# Designing a minibinder for a putative nucleotidyltransferase substrate binding domain-containing protein from Bacteroidota

Target sequence: MNELQDFLDEELKNPMEKFFVFIAKNALQYNPPLTFFNNIRTQTLGKSEVFDIKNAMTPVVDLVRVYALQNRIFKLNTGERLKALQEKGVFSETQFHELMQSYYYLMSLRLKNQASQVIHEKIKPNNYIELKNLTRIEQVTLKEIFKTIENFQAGIKMRFTNNLLG

Starting binder, 76 residues: DDDDDDDEEELKEAYRAVLEAAKKNASPEEFYKAALILEEAKDKYYSHNPSSSSSFPPPPPFSISDLKFLIKYPNQ

Here is the predicted structure of the unmutated complex.
């Protein structure tokens, strides 16, 4: 009559798996702002249709951290983590470049938008991007970046949430 | 409060430099160097004024070390 104790012992002998499940769940909590039809999902803020660019940037950082920790890479910055993951063969060269380009494109857009908020609009900078301020080319680029992030999130979900169903 | 605070004006100039780099379509390396200067100016400004600006600026997901890495390995 130790079936409960055997269950508890099984659950406790894999604390690293539970840790990785937890951080994987955290990395999946923010979704890039895409609609079901692959348009940029916005919300109304005053008179403007905006999206929160943090919802795309945070997943990239968190995804890379999950993979880095799983592979015993203890570098602290996202770029070095990505490079080490590619060097260990965890990410292909293509995956490395897609994530790096996506992340730095998002950073560039956020910085340009915040600089415009401070200099032209004379407001405190925030993470909201007004959709109307993007060219069609910029919107297409963002949609592709958001899809790329979602693909990596699906990979995390498959890799780590199979243990959740157990 | 003195609007001539050197740290605040330095921060505004760093934002202006980022905006100017974007407007002239500067190389990725030049743009990210301006971004690094901005993040350093934010760090300096907020070390002197830690709770005075709740929404300005939000913490970036990138660190200064991430920007230095990008400058060394620029986005092609």
């Amino acid at each position: 009559m130790n079936e409960l104790q055997d269950f508890l012992d099984e659950e406790l002998k894999n604390p690293m798996e539970k840790f990785f499940v937890f951080i994987a769940k955290n990395a999946l909590q923010y979704n890039p702002p895409l609609t079901f039809f692959n348009n940029i999902r916005t919300q109304t803020l005053g008179k403007s249709e905006v999206f929160d660019i943090k919802n795309a940037m945070t997943p990239v950082v968190d995804l890379v951290r999950v993979y880095a920790l799983q592979n015993r890479i203890f570098k602290l910055n996202t770029g070095e983590r990505l490079k080490a993951l590619q060097e260990k063969g965890v990410f292909s060269e293509t995956q490395f470049h897609e994530l790096m380009q996506s992340y730095y494109y998002l950073m560039s857009l956020r910085l340009k938008n915040q600089a415009s908020q401070v200099i032209h609009e004379k407001i405190k900078p925030n993470n909201y991007i007004e959709l109307k301020n993007l060219t069609r080319i910029e919107q297409v680029t963002l949609k592709e970046i958001f899809k790329t992030i979602e693909n990596f999130q699906a990979g995390i979900k498959m890799r780590f949430t199979n243990n959740l169903l157990g | 409060d003195d609007d001539d605070d050197d740290d605040e004006e330095e921060l505004k100039e760093a934002y202006r430099a980022v905006l100017e780099a974007a407007k002239k379509n500067a190389s990725p390396e030049e743009f990210y160097k301006a971004a690094l200067i901005l993040e350093e100016a934010k760090d300096k400004y907020y070390s002197h004024n830690p709770s005075s600006s709740s929404s300005f600026p939000p913490p970036p997901p990138f660190s200064i070390s991430d920007l230095k890495f990008l400058i060394k390995y620029p986005n092609q």

Every structure and every effect on binding here is a computed prediction, not a measurement.

## S53E, S65T and D66S

Do these swaps weaken the starting binder, our first baseline? Yes, binding is predicted to weaken, and the design cannot be placed reliably. Binder S53 has no stable contact, but S65 rests on the target's N77, and D66 hydrogen-bonds to the backbone of target T78 and G79. Serine may be too short to replace that aspartate.

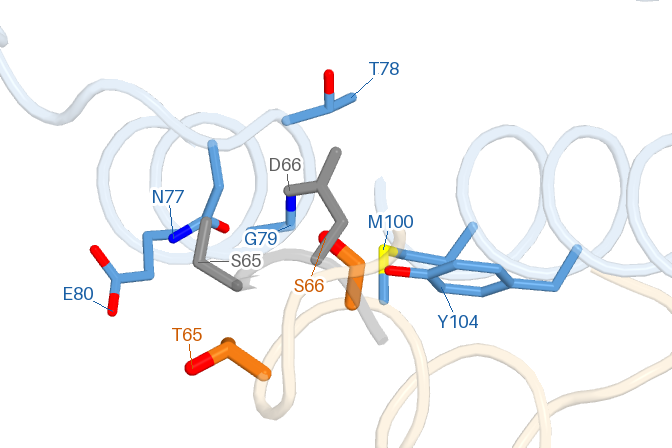
D66S and S65T overlaid on the baseline pose near target N77, T78 and G79, with old side chains gray, new ones orange and target residues blue. The close-ups each come from a single predicted structure, whose polar contacts are dashed; the text goes by what most predictions agree on, which may be fewer bonds.

## L19I, A35E and E39K

Does this trio hurt binding? Yes, the prediction is worse, with no dependable pose. In the baseline, L19 lies against the target's A115, S116, I119 and H120, while A35 grazes target L111 and E39 has no lasting partner. Branching at 19 or a charge beside that leucine could be responsible.

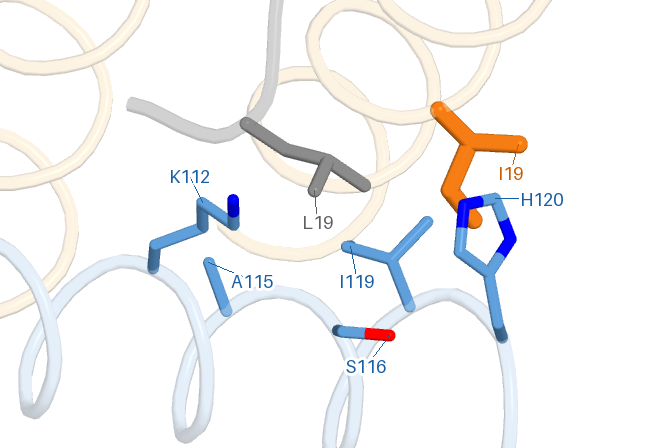
L19I overlaid on the baseline pose near target A115, S116, I119 and H120.

## S55Y, F56L and L67V

Are these harmful or helpful to the complex? Harmful, as modelled, and the pose becomes uncertain. Binder S55 holds no steady contact, but F56 touches the target's V118 and L67 its M107. Shrinking both may cost hydrophobic contact.

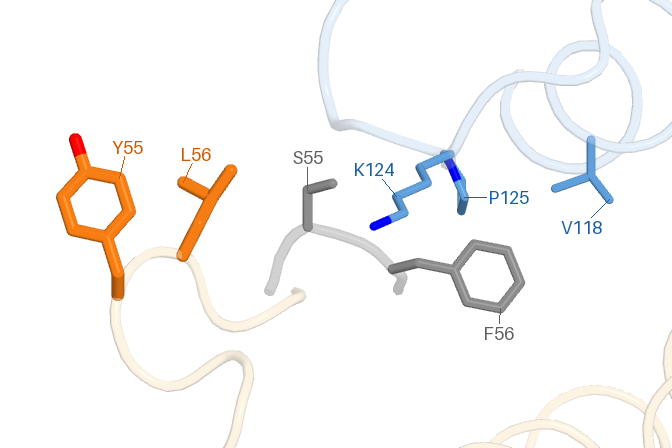
F56L and S55Y overlaid on the baseline pose near target V118, K124 and P125.

## F31N and P59Q

Does this pair make the binder stick better? No, predicted binding worsens, and no clear pose emerges. F31 sits against the target's S108 and L111, whereas P59 has no stable partner. Small, polar asparagine probably suits that patch poorly, though losing proline could also loosen the binder's loop.

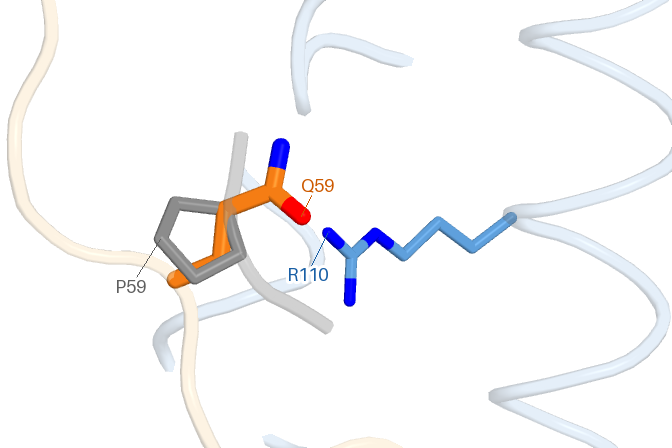
P59Q overlaid on the baseline pose near target R110.

## F56L and S65H

Might these give us a weaker binder? No, it is predicted to be about equivalent, so the baseline stays. Histidine keeps serine's contact with target N77. Binder residue 56 lets go of target V118, Y32 of Y104, and F69 of G79, so these contacts seem dispensable here.

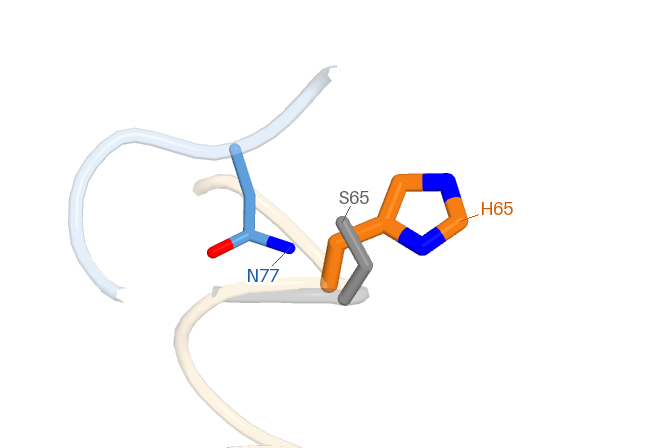
S65H beside target N77.

## A34V, K42P and D66E

Do these swaps hurt? Yes, computed binding falls, with no trustworthy placement. Binder A34 has no steady contact, and K42 only brushes target Q114. Proline may disrupt the second helix, or glutamate may disturb D66's hydrogen bonds to the target backbone.

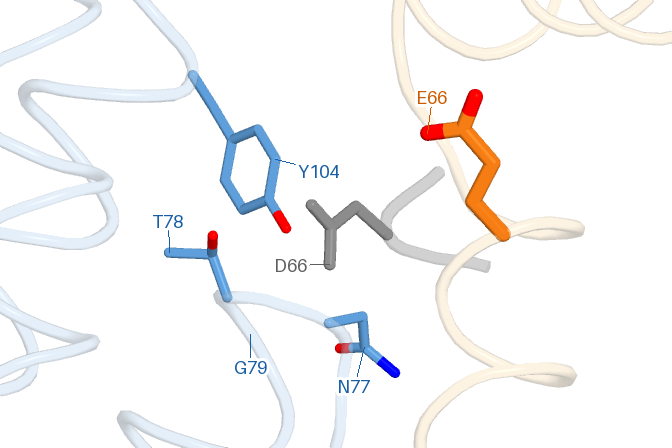
D66E overlaid on the baseline pose near target N77, T78 and G79.

## Y32F and L70V

Is this pair harmful or helpful? Helpful, by prediction, and it becomes the baseline. Y32 lay against target Y104 and hydrogen-bonded to its backbone; F32 instead meets the target's M107, S108 and L111. V70 settles on target Y104 and M107, where leucine only skimmed Y104. Better hydrophobic fit plausibly outweighs the lost hydrogen bond and binder F56's lost contact with target V118, but neither swap can claim sole credit.

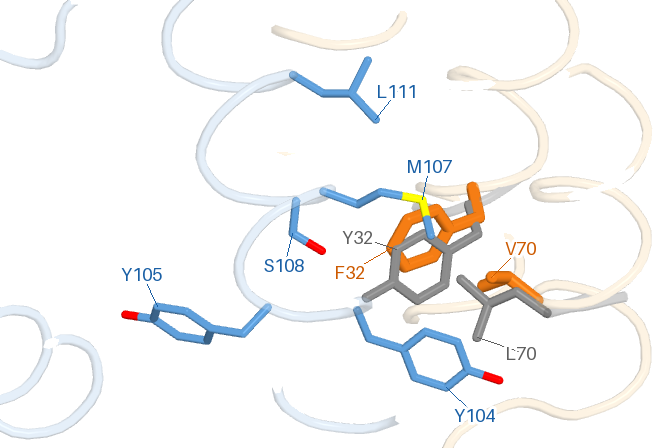
Y32F and L70V near target Y104, M107, S108 and L111.

## K12R, Y15D and Y73F

Do these improve the grip? No, predicted binding is far worse, and the pose is unreliable. Y15 covers the target's Q114, A115, V118 and I119, so aspartate would bring charge to a largely nonpolar surface. That is the likeliest cause, since K12 only grazes target I119 and Y73 bonds to target Y104 through its backbone, which phenylalanine retains.

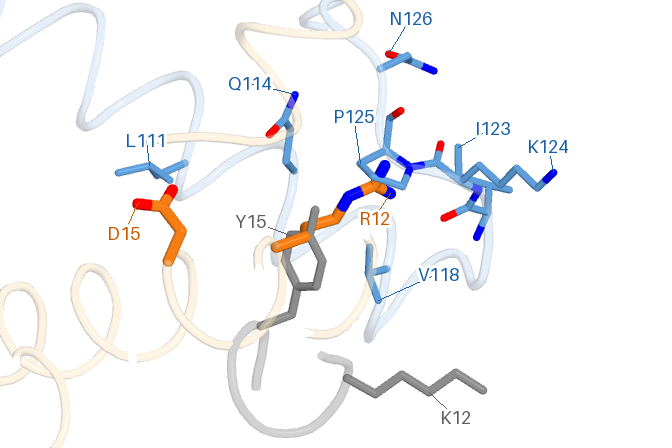
Y15D and K12R overlaid on the baseline pose near target L111, Q114 and V118.

## N75K

Does N75K weaken the binder? No, the prediction is much the same, and the swap is left behind. Asparagine only brushes target Y104 and lysine finds no lasting partner, so this position seems to contribute little.

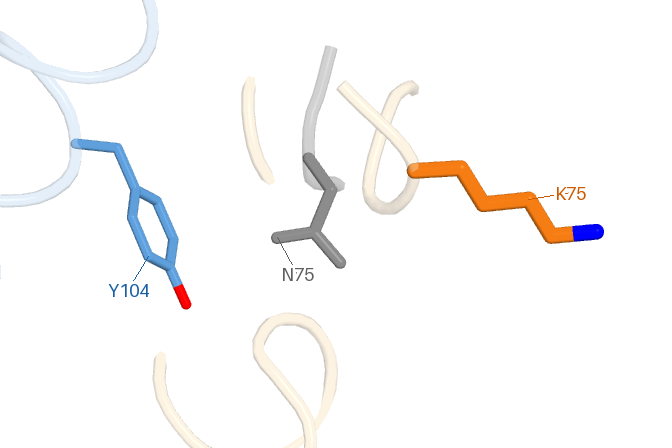
N75K near target Y104.

## F31Y and Q76F

Do these hurt binding? No, modelled binding is essentially unchanged, and the baseline stands. Y31 keeps the target's S108 and L111 and adds hydrogen bonds to the backbone of S108 and K112. F76 retains target F96, adds M100 and Y104, and moves its backbone hydrogen bond from H97 to Q101. Binder F62 loses target M57. Extra contacts need not improve a prediction.

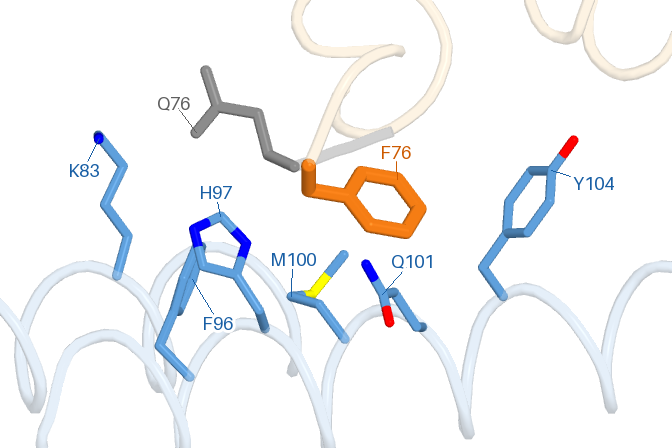
Q76F near target F96, H97, M100, Q101 and Y104.

## L19Y

Is L19Y harmful or helpful? Helpful, with a large predicted gain, making this the new baseline. Tyrosine touches the same target residues as leucine: A115, S116, I119 and H120. Binder F32 also gains target Y104. The broader ring may cover its patch more fully, though the contacts alone do not explain so large a gain.

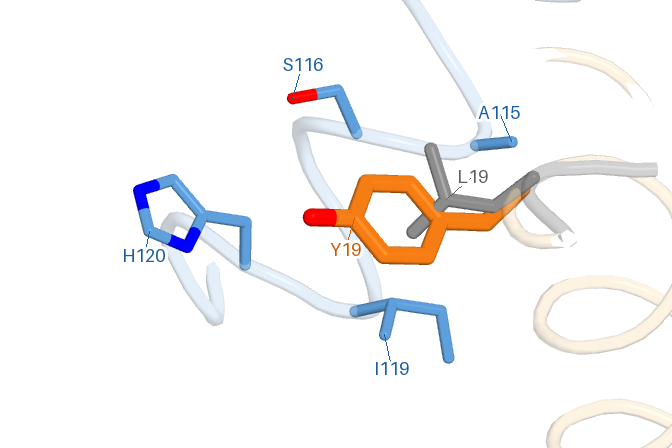
L19Y against target A115, S116, I119 and H120.

## K12L, F56Y and P61L

Does the binder stick better with these? Yes, predicted binding improves, and all three enter the baseline. P61 only grazed target R110, but leucine reaches K54, M57 and R110, probably using the nonpolar stretches of those long side chains. Position 12 stays marginal and 56 stays free, making P61L the likeliest contributor. Binder S65 and Y73 also gain hydrogen bonds to target N77 and Y104, respectively.

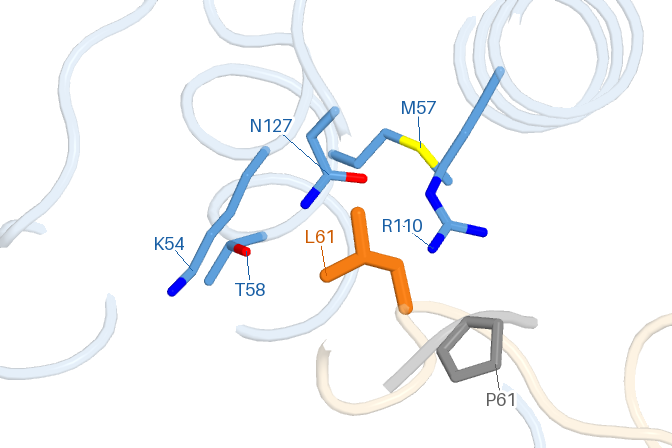
P61L near target K54, M57 and R110.

## Y19L, L61P and L67V

Is this a weaker binder? Yes, far weaker by prediction. L19 keeps tyrosine's partners, but P61 gives up the target's K54 and M57 and barely reaches R110, while V67 loses target M107. Smaller side chains at three sites probably thin the packing together.

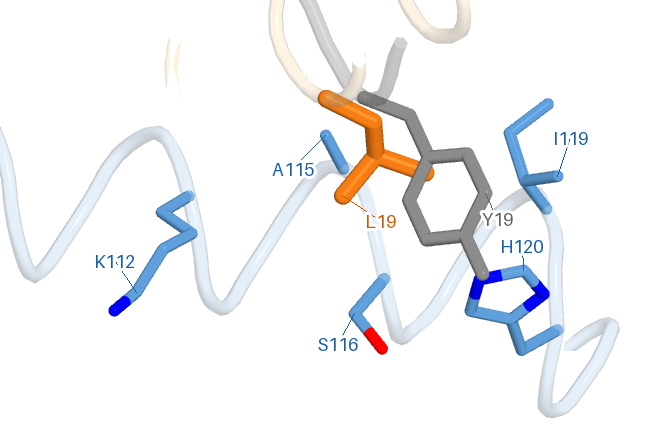
Y19L near target A115, S116, I119 and H120.

## Y15A, Y19L and L38F

Does this combination hurt? No, computed binding is about level, so the baseline holds. A15 loses target Q114 but keeps A115, V118 and I119, and L19 loses target H120. Meanwhile F38 spreads over the target's L111, Q114, A115 and V118, where leucine only touched L111 lightly. The new ring may compensate for the two removed.

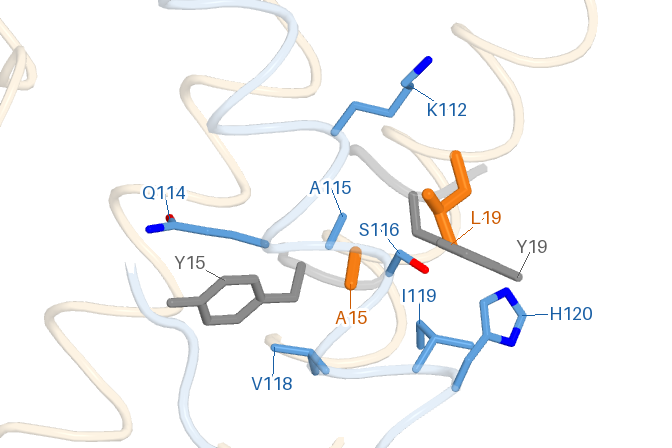
Y19L and Y15A near target Q114, A115, V118, I119 and H120.

## D66E

Is D66E alone harmful or helpful? Harmful to the modelled complex. Glutamate preserves aspartate's hydrogen bonds to target Y103 and the T78 backbone, and adds packing on both. Yet binder L61 loses target M57, F69 loses M100, and Y73 loses its backbone bond to Y104. The longer side chain may nudge its neighbors out of place.

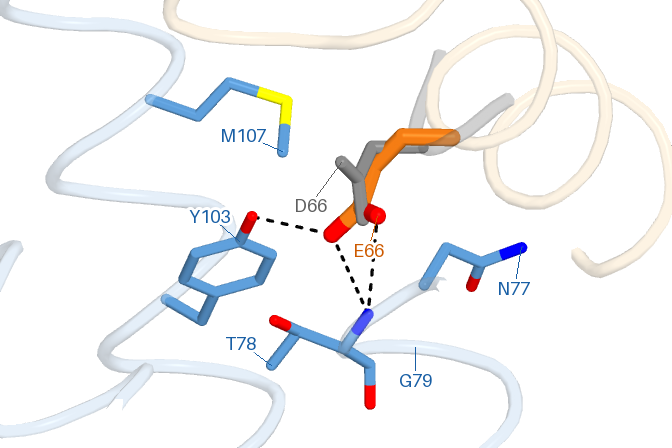
D66E near target N77, T78 and Y103.

## L61P and F62V

Do these make the binder stick better? No, predicted binding declines. Proline again surrenders the target's K54 and M57 and only skims R110. Where F62 spanned target M57, M107 and L111, valine reaches just M107. Both losses suggest that this loop benefits from bulk.

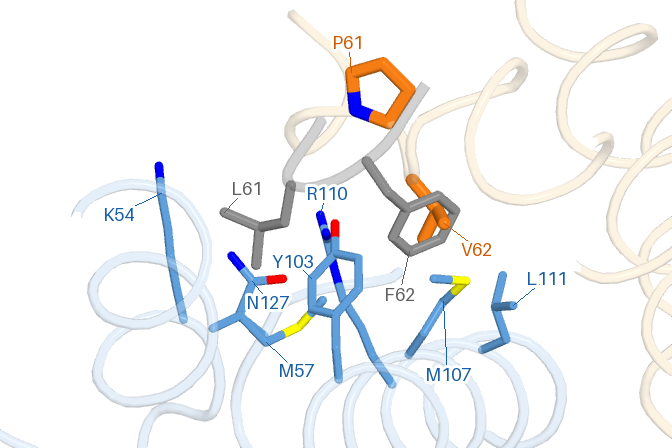
F62V and L61P near target K54, M57, M107, R110 and L111.

## The resulting design

The best design carries K12L, L19Y, Y32F, F56Y, P61L and L70V. It has a confidently modelled interface and is predicted to bind far better than the start.

Final sequence: DDDDDDDEEELLEAYRAVYEAAKKNASPEEFFKAALILEEAKDKYYSHNPSSSSSYPPPPLFSISDLKFVIKYPNQ

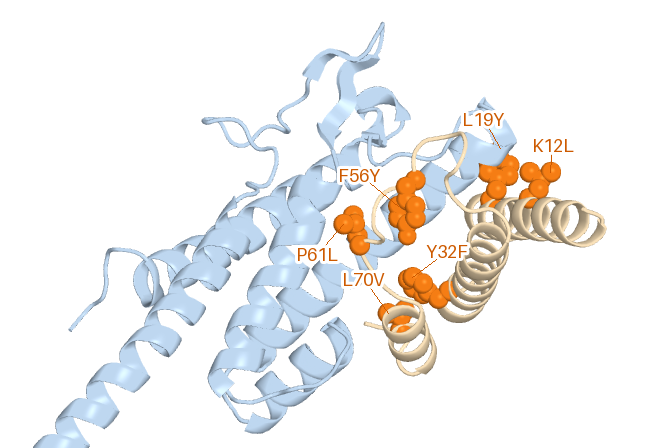
The final complex, with the target pale blue, the binder pale orange and side chains changed from the start as orange spheres.

## What does this target want?

The predictions favor broad, largely nonpolar coverage of the target helix running from Y104 to H120. On the binder's first helix, tyrosine at 19 has the clearest support, and Y15 covers the adjoining patch. Both can shrink without a net predicted loss when F38 accompanies them.

Around target Y104, M107 and L111, the predictions favor aromatics at binder 31 and 32, leucine at 67 and valine at 70. In the binder's loop they favor L61 and F62, which share target M57. Near target T78 and Y103, they prefer a short aspartate at binder 66 to glutamate. Binder positions 56, 65 and 75 look more forgiving.

Beyond D66E, the cautions come from combined swaps and are less certain: avoid charge at binder 15 or 35, a small polar residue at 31, proline at 42 or 61, and valine at 62 or 67.